# Mutating a minibinder against a CinA C-terminal domain-containing protein

The surface this binder covers is a largely helical patch of methionine, leucine and isoleucine side chains, bordered by charged residues, most of them arginines and lysines. It belongs to the CinA C-terminal domain-containing protein of Porphyromonas macacae. The binder, 67 residues long, lays its first helix across the patch.

Target sequence: MKYGLKIGTAESCTGGMIGNMLASIAGASRYYAGSIVSYSEDVKQSILGVHEDTLARYTAVSSQVAEEMAKGVFKLLRTDVAISTTGYAGPSGGTEVNPVGTVYSTIGLNGKLYTYRLSFTGSRQHIIEETTIFILRKIIEIIRNQLKQSAQ

Starting binder sequence: MKYLDYNGDLDKKDLAFIVIFMLYLADDDVDDDDLEEIYENLKAHFKEKKGRDLEFDDDNDRFYYVN

Binding has not been measured, and every structure and outcome here comes from computational prediction. Each round applies one or more mutations to the incumbent, the best design so far, and is judged against it. Mutations are always in the binder.

1. What does Lys12Glu do? Lys12, in the first helix, rests on target Met17, Met21, Thr132 and Ile133 and forms a salt bridge with target Glu129. The mutation is predicted to be harmless but brings no gain, so the starting design stays. Glutamate keeps the packing while placing its negative charge beside Glu129, which suggests that the salt bridge contributes little.

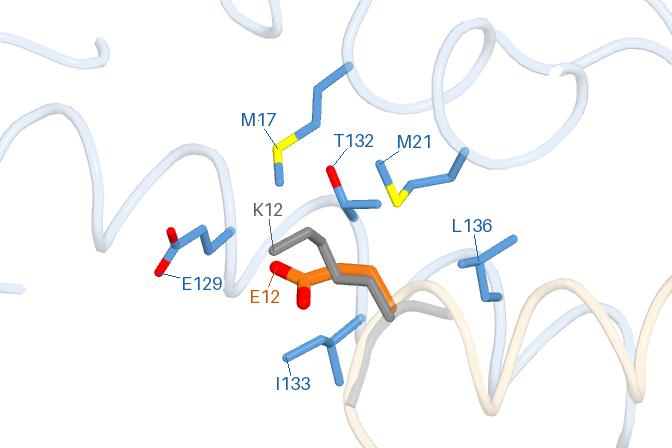
Lys12Glu beside target Met17, Met21, Glu129, Thr132 and Ile133, with the old side chain gray, the new one orange and target residues blue. The close-ups each come from a single predicted structure, whose polar contacts are dashed; only those that persist from model to model count as bonds in the text.

2. How does Tyr6Lys/Val19Phe/Ile20Met/Arg62Glu fare? Tyr6 makes a backbone hydrogen bond to target Arg137 and lies against target Ile140 and Arg144. In the first helix, Val19 meets target Leu136, Ile139 and Ile140, and Ile20 meets target Tyr31, while Arg62, in the second strand, adjoins target Arg144. The variant is a poorer predicted binder and is dropped. Phe19 reaches target Ile7, Leu22 and Ile143, and Met20 adds target Ile25 and Ala28, but Lys6 has no lasting contact and Glu62 only grazes Arg144. Binder residues 6 to 8 lose their backbone bonds to Arg137, which pairs with binder Asp5 instead. That loss, or crowding by Phe19, may be responsible.

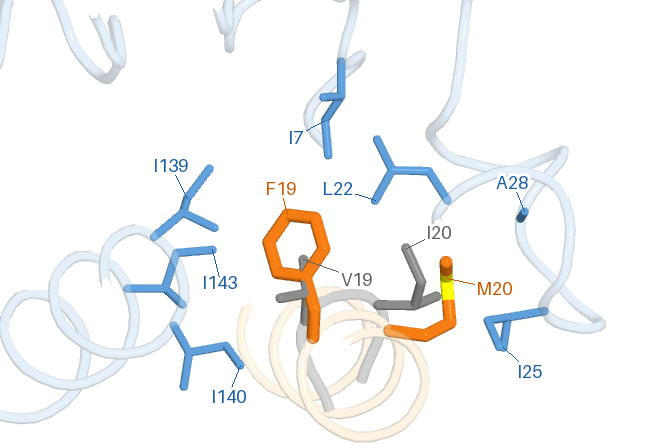
Val19Phe and Ile20Met among target Ile7, Leu22, Ile25, Ala28, Ile139, Ile140 and Ile143.

3. What follows from Glu37Gln? Glu37, in the second helix, just brushes target Arg30. The design ranks about the same, and the mutation is not kept. Gln37 has no steady partner, so the charge here probably does little for the interface.

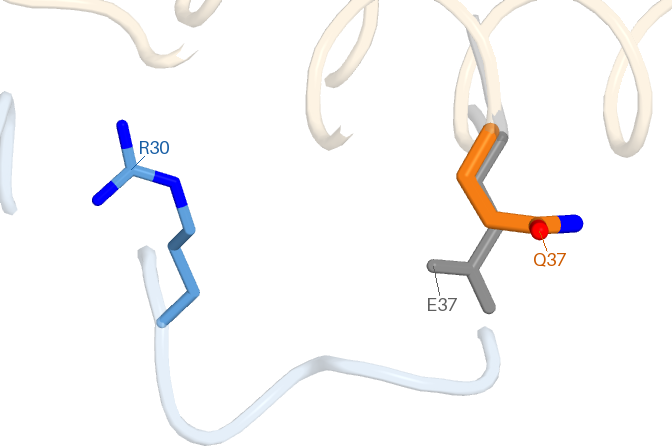
Glu37Gln near target Arg30.

4. What happens with Met22Ala? Met22 extends from the first helix onto target Ile143 and Arg144. The mutation is predicted to be harmless, and the incumbent stands. Alanine still touches Ile143 but not Arg144. Elsewhere, binder residues 61 and 62 lose some packing, while binder Asp28 and Val30 pick up target Met1 and Arg30, so gains and losses may cancel.

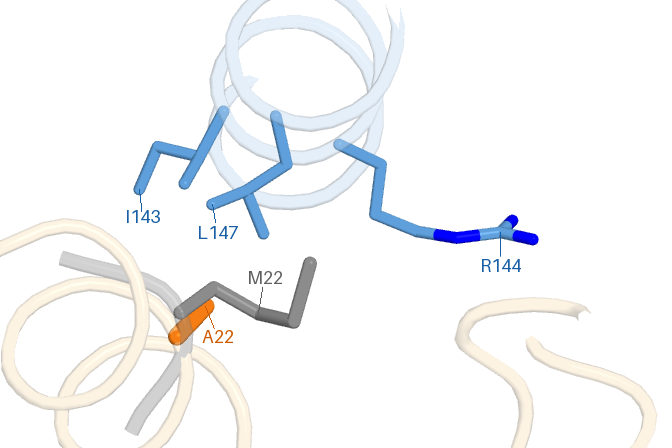
Met22Ala with target Ile143, Arg144 and Leu147.

5. What is the effect of Lys12Phe/Phe17Trp/Leu23Tyr/Arg62Thr? Lys12 lies by the target's Met17, Met21 and Glu129. Along the same helix, Phe17 covers target Ile25 and Leu23 fits against target Leu5, Ile7 and Ile143, while Arg62 leans from its strand onto target Arg144. The set is predicted to destabilize the complex and is discarded. The three new rings keep the old packing partners, and Tyr23 adds target Val81, but the Glu129 salt bridge goes and Thr62 scarcely reaches Arg144. Binder Ala16 and Asp27 lose their packing on target Met21 and Gly4. The extra bulk may shift the helix, although no single mutation can be blamed.

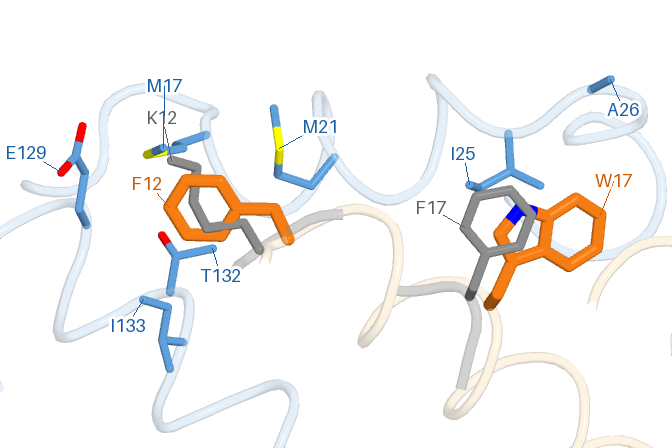
Lys12Phe and Phe17Trp with target Met17, Met21, Ile25, Glu129, Thr132 and Ile133.

6. How does Asp61Phe compare? Asp61, in the second strand, touches target Leu147 and makes a backbone hydrogen bond to target Arg144. The mutation is predicted to stabilize the complex, and this design becomes the incumbent. Phe61 keeps the bond and spreads over target Leu147, Lys148 and Ala151, while binder Asn60 gains a backbone bond to Arg144. Leucine, alanine and the carbon chain of lysine offer a nonpolar surface, which likely suits an aromatic ring better than a carboxylate that prefers water.

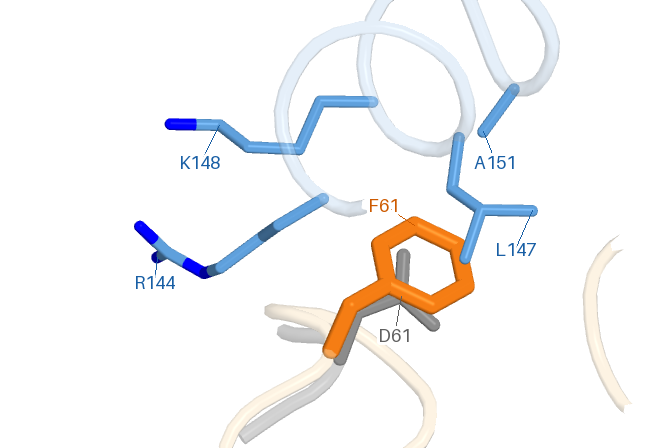
Asp61Phe with target Arg144, Leu147, Lys148 and Ala151.

7. What does Asn7Tyr change? In the incumbent, the loop residue Asn7 makes only glancing contact with target Arg137. The variant ranks about the same and is left behind. Tyr7 lies against Arg137 and hydrogen bonds to target Glu141, but binder Gly8 loses its backbone bond to Arg137, and packing along the first helix is reshuffled. The new contacts seem merely to replace old ones.

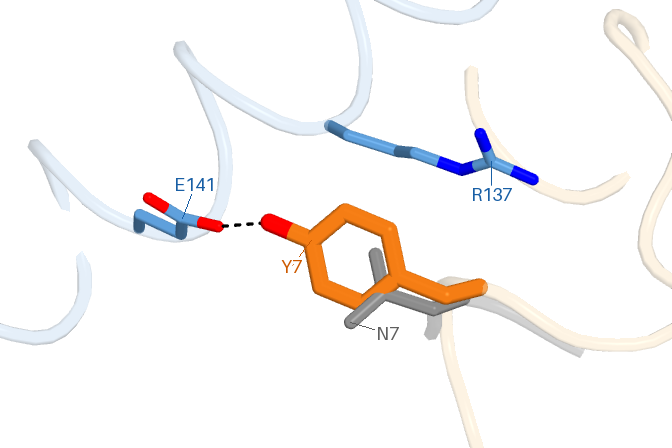
Asn7Tyr beside target Arg137 and Glu141.

8. What comes of Phe17Tyr/Asn41Gln/Asn60Glu/Arg62Met? Phe17 rests on target Ile25, and Asn41, in the second helix, has no regular contact. The loop residue Asn60 makes a backbone bond to target Arg144, while Arg62 holds a positive charge against that same arginine. The result is a better predicted binder, and all four mutations are carried forward. Tyr17 stays on Ile25, and Gln41 hydrogen bonds to the backbone of target Ala26. Glu60 adds salt bridges to target Arg144 and Lys148, and Met62 packs against Arg144 without repulsion. Binder Leu23 loses target Ile143, and binder Phe61 its backbone bond. Better charge matching is a plausible reason for the gain, but the round isolates none of the four.

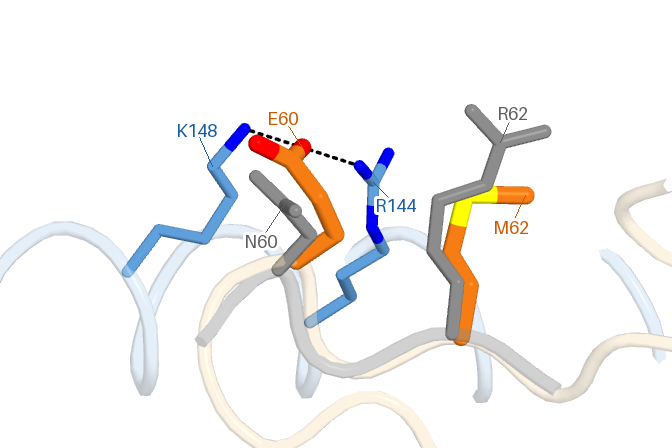
Asn60Glu and Arg62Met with target Arg144 and Lys148.

9. How does the loop respond to Tyr6Pro? Tyr6 now touches target Ile140 and has its backbone bond to target Arg137. The mutation is predicted to be harmless, without displacing the incumbent. Proline preserves both contacts, so the aromatic ring appears dispensable.

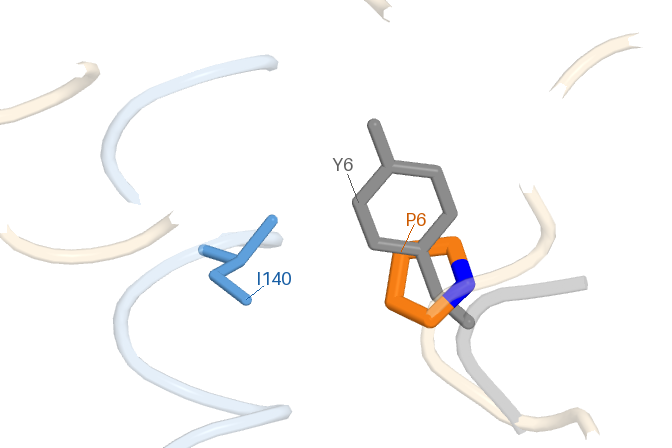
Tyr6Pro next to target Ile140.

10. What about Lys12Met? Lys12 still pairs with target Glu129 and lies on target Met17, Met21, Thr132 and Ile133. The design ranks about level, and lysine stays. Methionine packs against all five without a salt bridge. Together with Lys12Glu, this suggests that a long side chain can fill the site whatever its charge.

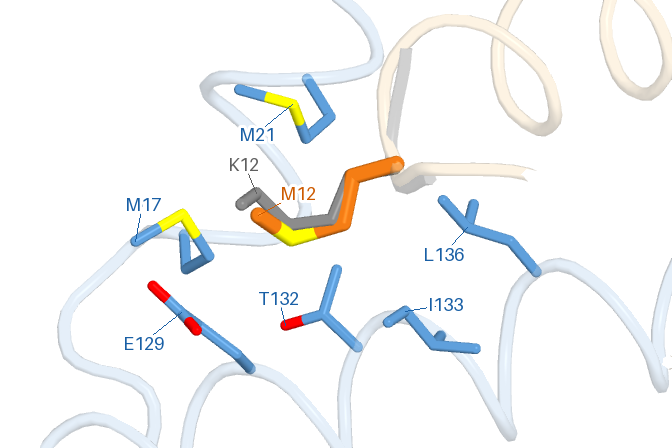
Lys12Met among target Met17, Met21, Glu129, Thr132 and Ile133.

11. What does Val19Thr do? Val19 sits among target Leu136, Ile139 and Ile140. The predicted stability of the complex is essentially unchanged, and valine is retained. Thr19 still touches Leu136 and Ile139 and hydrogen bonds to the backbone of Leu136. Threonine has nearly the shape of valine, and finding a partner for its hydroxyl probably offsets the cost of nonpolar surroundings.

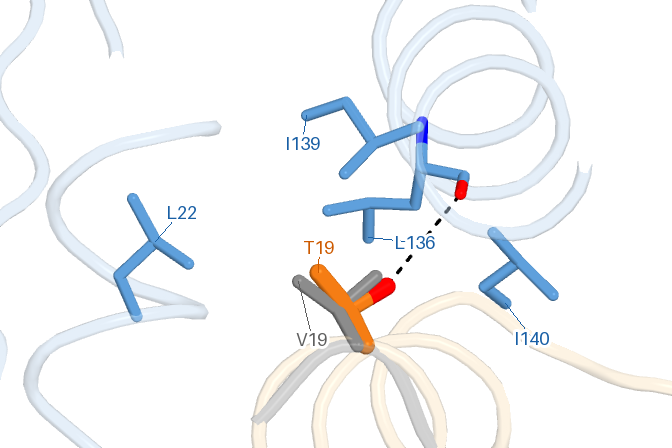
Val19Thr with target Leu22, Leu136, Ile139 and Ile140.

12. Where does Asp29Gly lead? Asp29, in the loop after the first helix, lies against target Lys2. The mutation is predicted to be harmless and is not adopted. Glycine gives up that contact and only skims target Tyr3, so this edge of the interface seems to count for little.

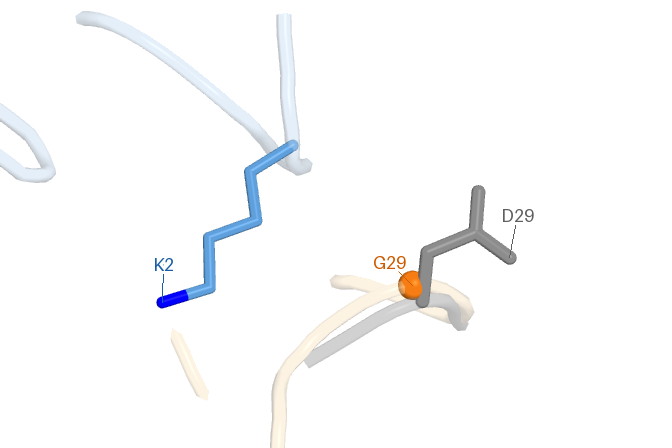
Asp29Gly near target Lys2.

13. How does Ile38Met fare? Ile38, in the second helix, hardly reaches target Ile25. The variant ranks about the same, leaving the incumbent in place. The longer methionine does settle onto Ile25, but binder Tyr17 already covers that residue, perhaps leaving little to gain.

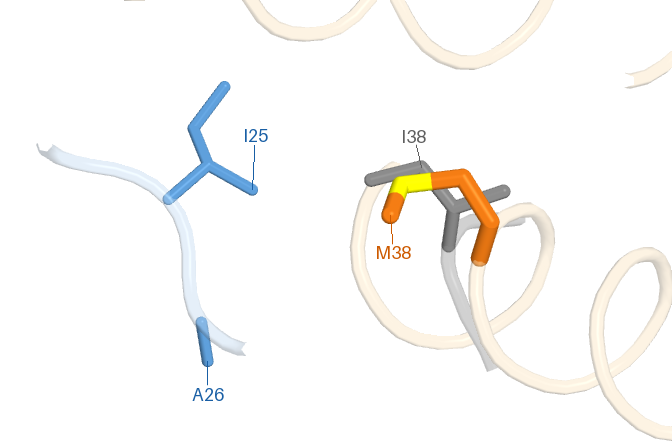
Ile38Met beside target Ile25 and Ala26.

14. What is the effect of Tyr17Ile? Tyr17 reaches from the first helix to target Ile25. The change is predicted to be neutral, and tyrosine remains. Isoleucine makes the same contact, which suggests that neither the ring nor its hydroxyl is needed.

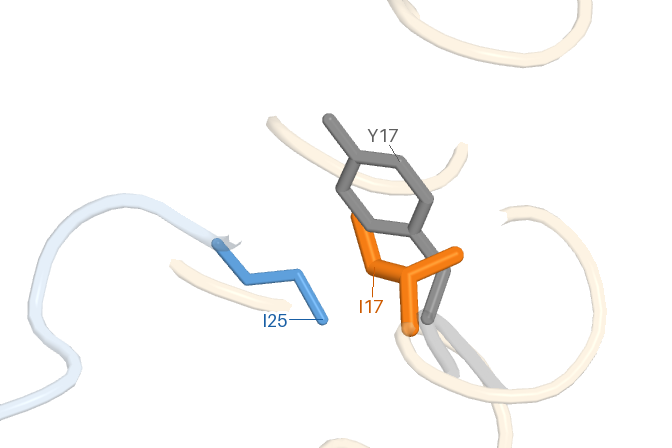
Tyr17Ile next to target Ile25.

15. What happens with Leu10Tyr/Tyr24Phe/Ala26Lys/Glu60Arg? The loop residue Leu10 grazes target Arg137. In the first helix, Tyr24 lies on target Arg30 and Tyr31, and Ala26 lightly touches target Leu5, Ile143 and Leu147. Glu60 forms salt bridges with target Arg144 and Lys148. The combination is predicted to be harmful and is rejected. Tyr10 remains marginal, Phe24 loses Arg30, and Lys26 packs against Leu5 and Ile143 and hydrogen bonds to target Gln146. Arg60 keeps the backbone bond but forfeits both salt bridges. That charge reversal is a likely cause, though the other mutations may share in it.

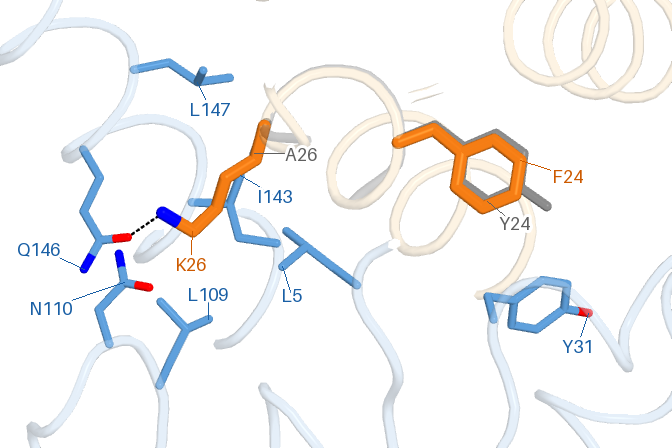
Ala26Lys and Tyr24Phe with target Leu5, Tyr31, Ile143, Gln146 and Leu147.

16. How does Tyr17Gln/Val19Glu/Leu23Ala/Gln41Arg compare? Tyr17 covers target Ile25, Val19 meets target Leu136, Ile139 and Ile140, Leu23 meets target Leu5 and Ile7, and Gln41 bonds to the backbone of target Ala26. The variant ranks far worse and is dropped. The binder is modelled in a different pose, where Glu19 and Arg41 have no lasting contacts and Gln17 and Ala23 only brush target Ile140 and Ile25, respectively. Placing a charge among nonpolar residues while shrinking Leu23 probably undoes the helix's hydrophobic face, but the individual effects cannot be separated.

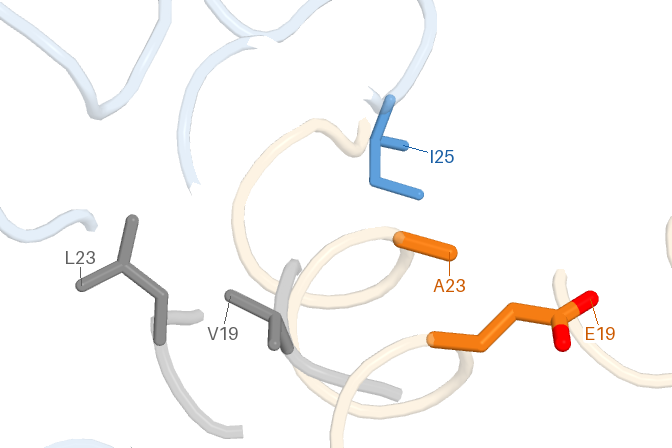
Leu23Ala and Val19Glu with target Ile25, the old binder laid onto the new pose.

The best design overall comes from round 8. It carries Phe17Tyr/Asn41Gln/Asn60Glu/Asp61Phe/Arg62Met, ranks better than the start and has a confidently predicted interface.

Final binder sequence: MKYLDYNGDLDKKDLAYIVIFMLYLADDDVDDDDLEEIYEQLKAHFKEKKGRDLEFDDDEFMFYYVN

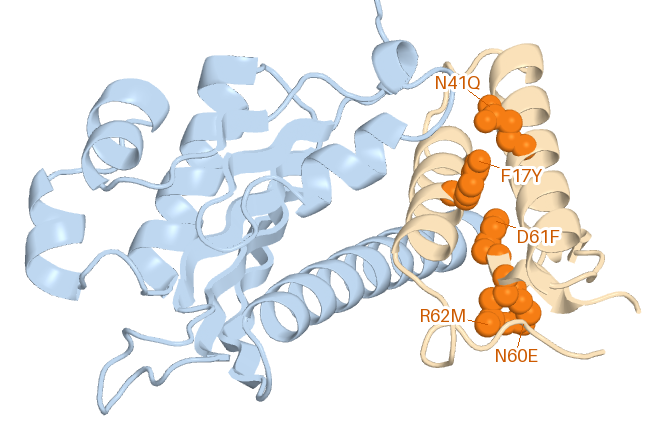
The whole final complex, with the target pale blue, the binder pale orange and the side chains that differ from the start as orange spheres.

Against this target, the predictions favor a helix with a nonpolar face. Binder Leu15, Ala16, Ile18, Val19, Ile20 and Leu23 cover target Leu5, Ile7, Met21, Tyr31 and the helical stretch from Ile133 to Ile140. Position 19 suits a compact valine or threonine, and position 23 is safest as leucine. Phenylalanine or glutamate at 19 and tyrosine or alanine at 23 appear only in poorer predicted binders, though always alongside other mutations. The backbone bonds from binder residues 6 to 8 to target Arg137 also seem worth preserving.

The clearest predicted gain is a nonpolar ring at binder position 61, over target Leu147, Lys148 and Ala151. On evidence from combined mutations, the predictions also favor an acid at 60 and an uncharged methionine at 62, and disfavor positive charge facing target Arg144 and Lys148. Glutamine at binder position 41 may help as well. Binder positions 6, 7, 12, 17, 22, 29, 37 and 38 accept the single substitutions tried without predicted benefit, so an extra contact there need not make a better design.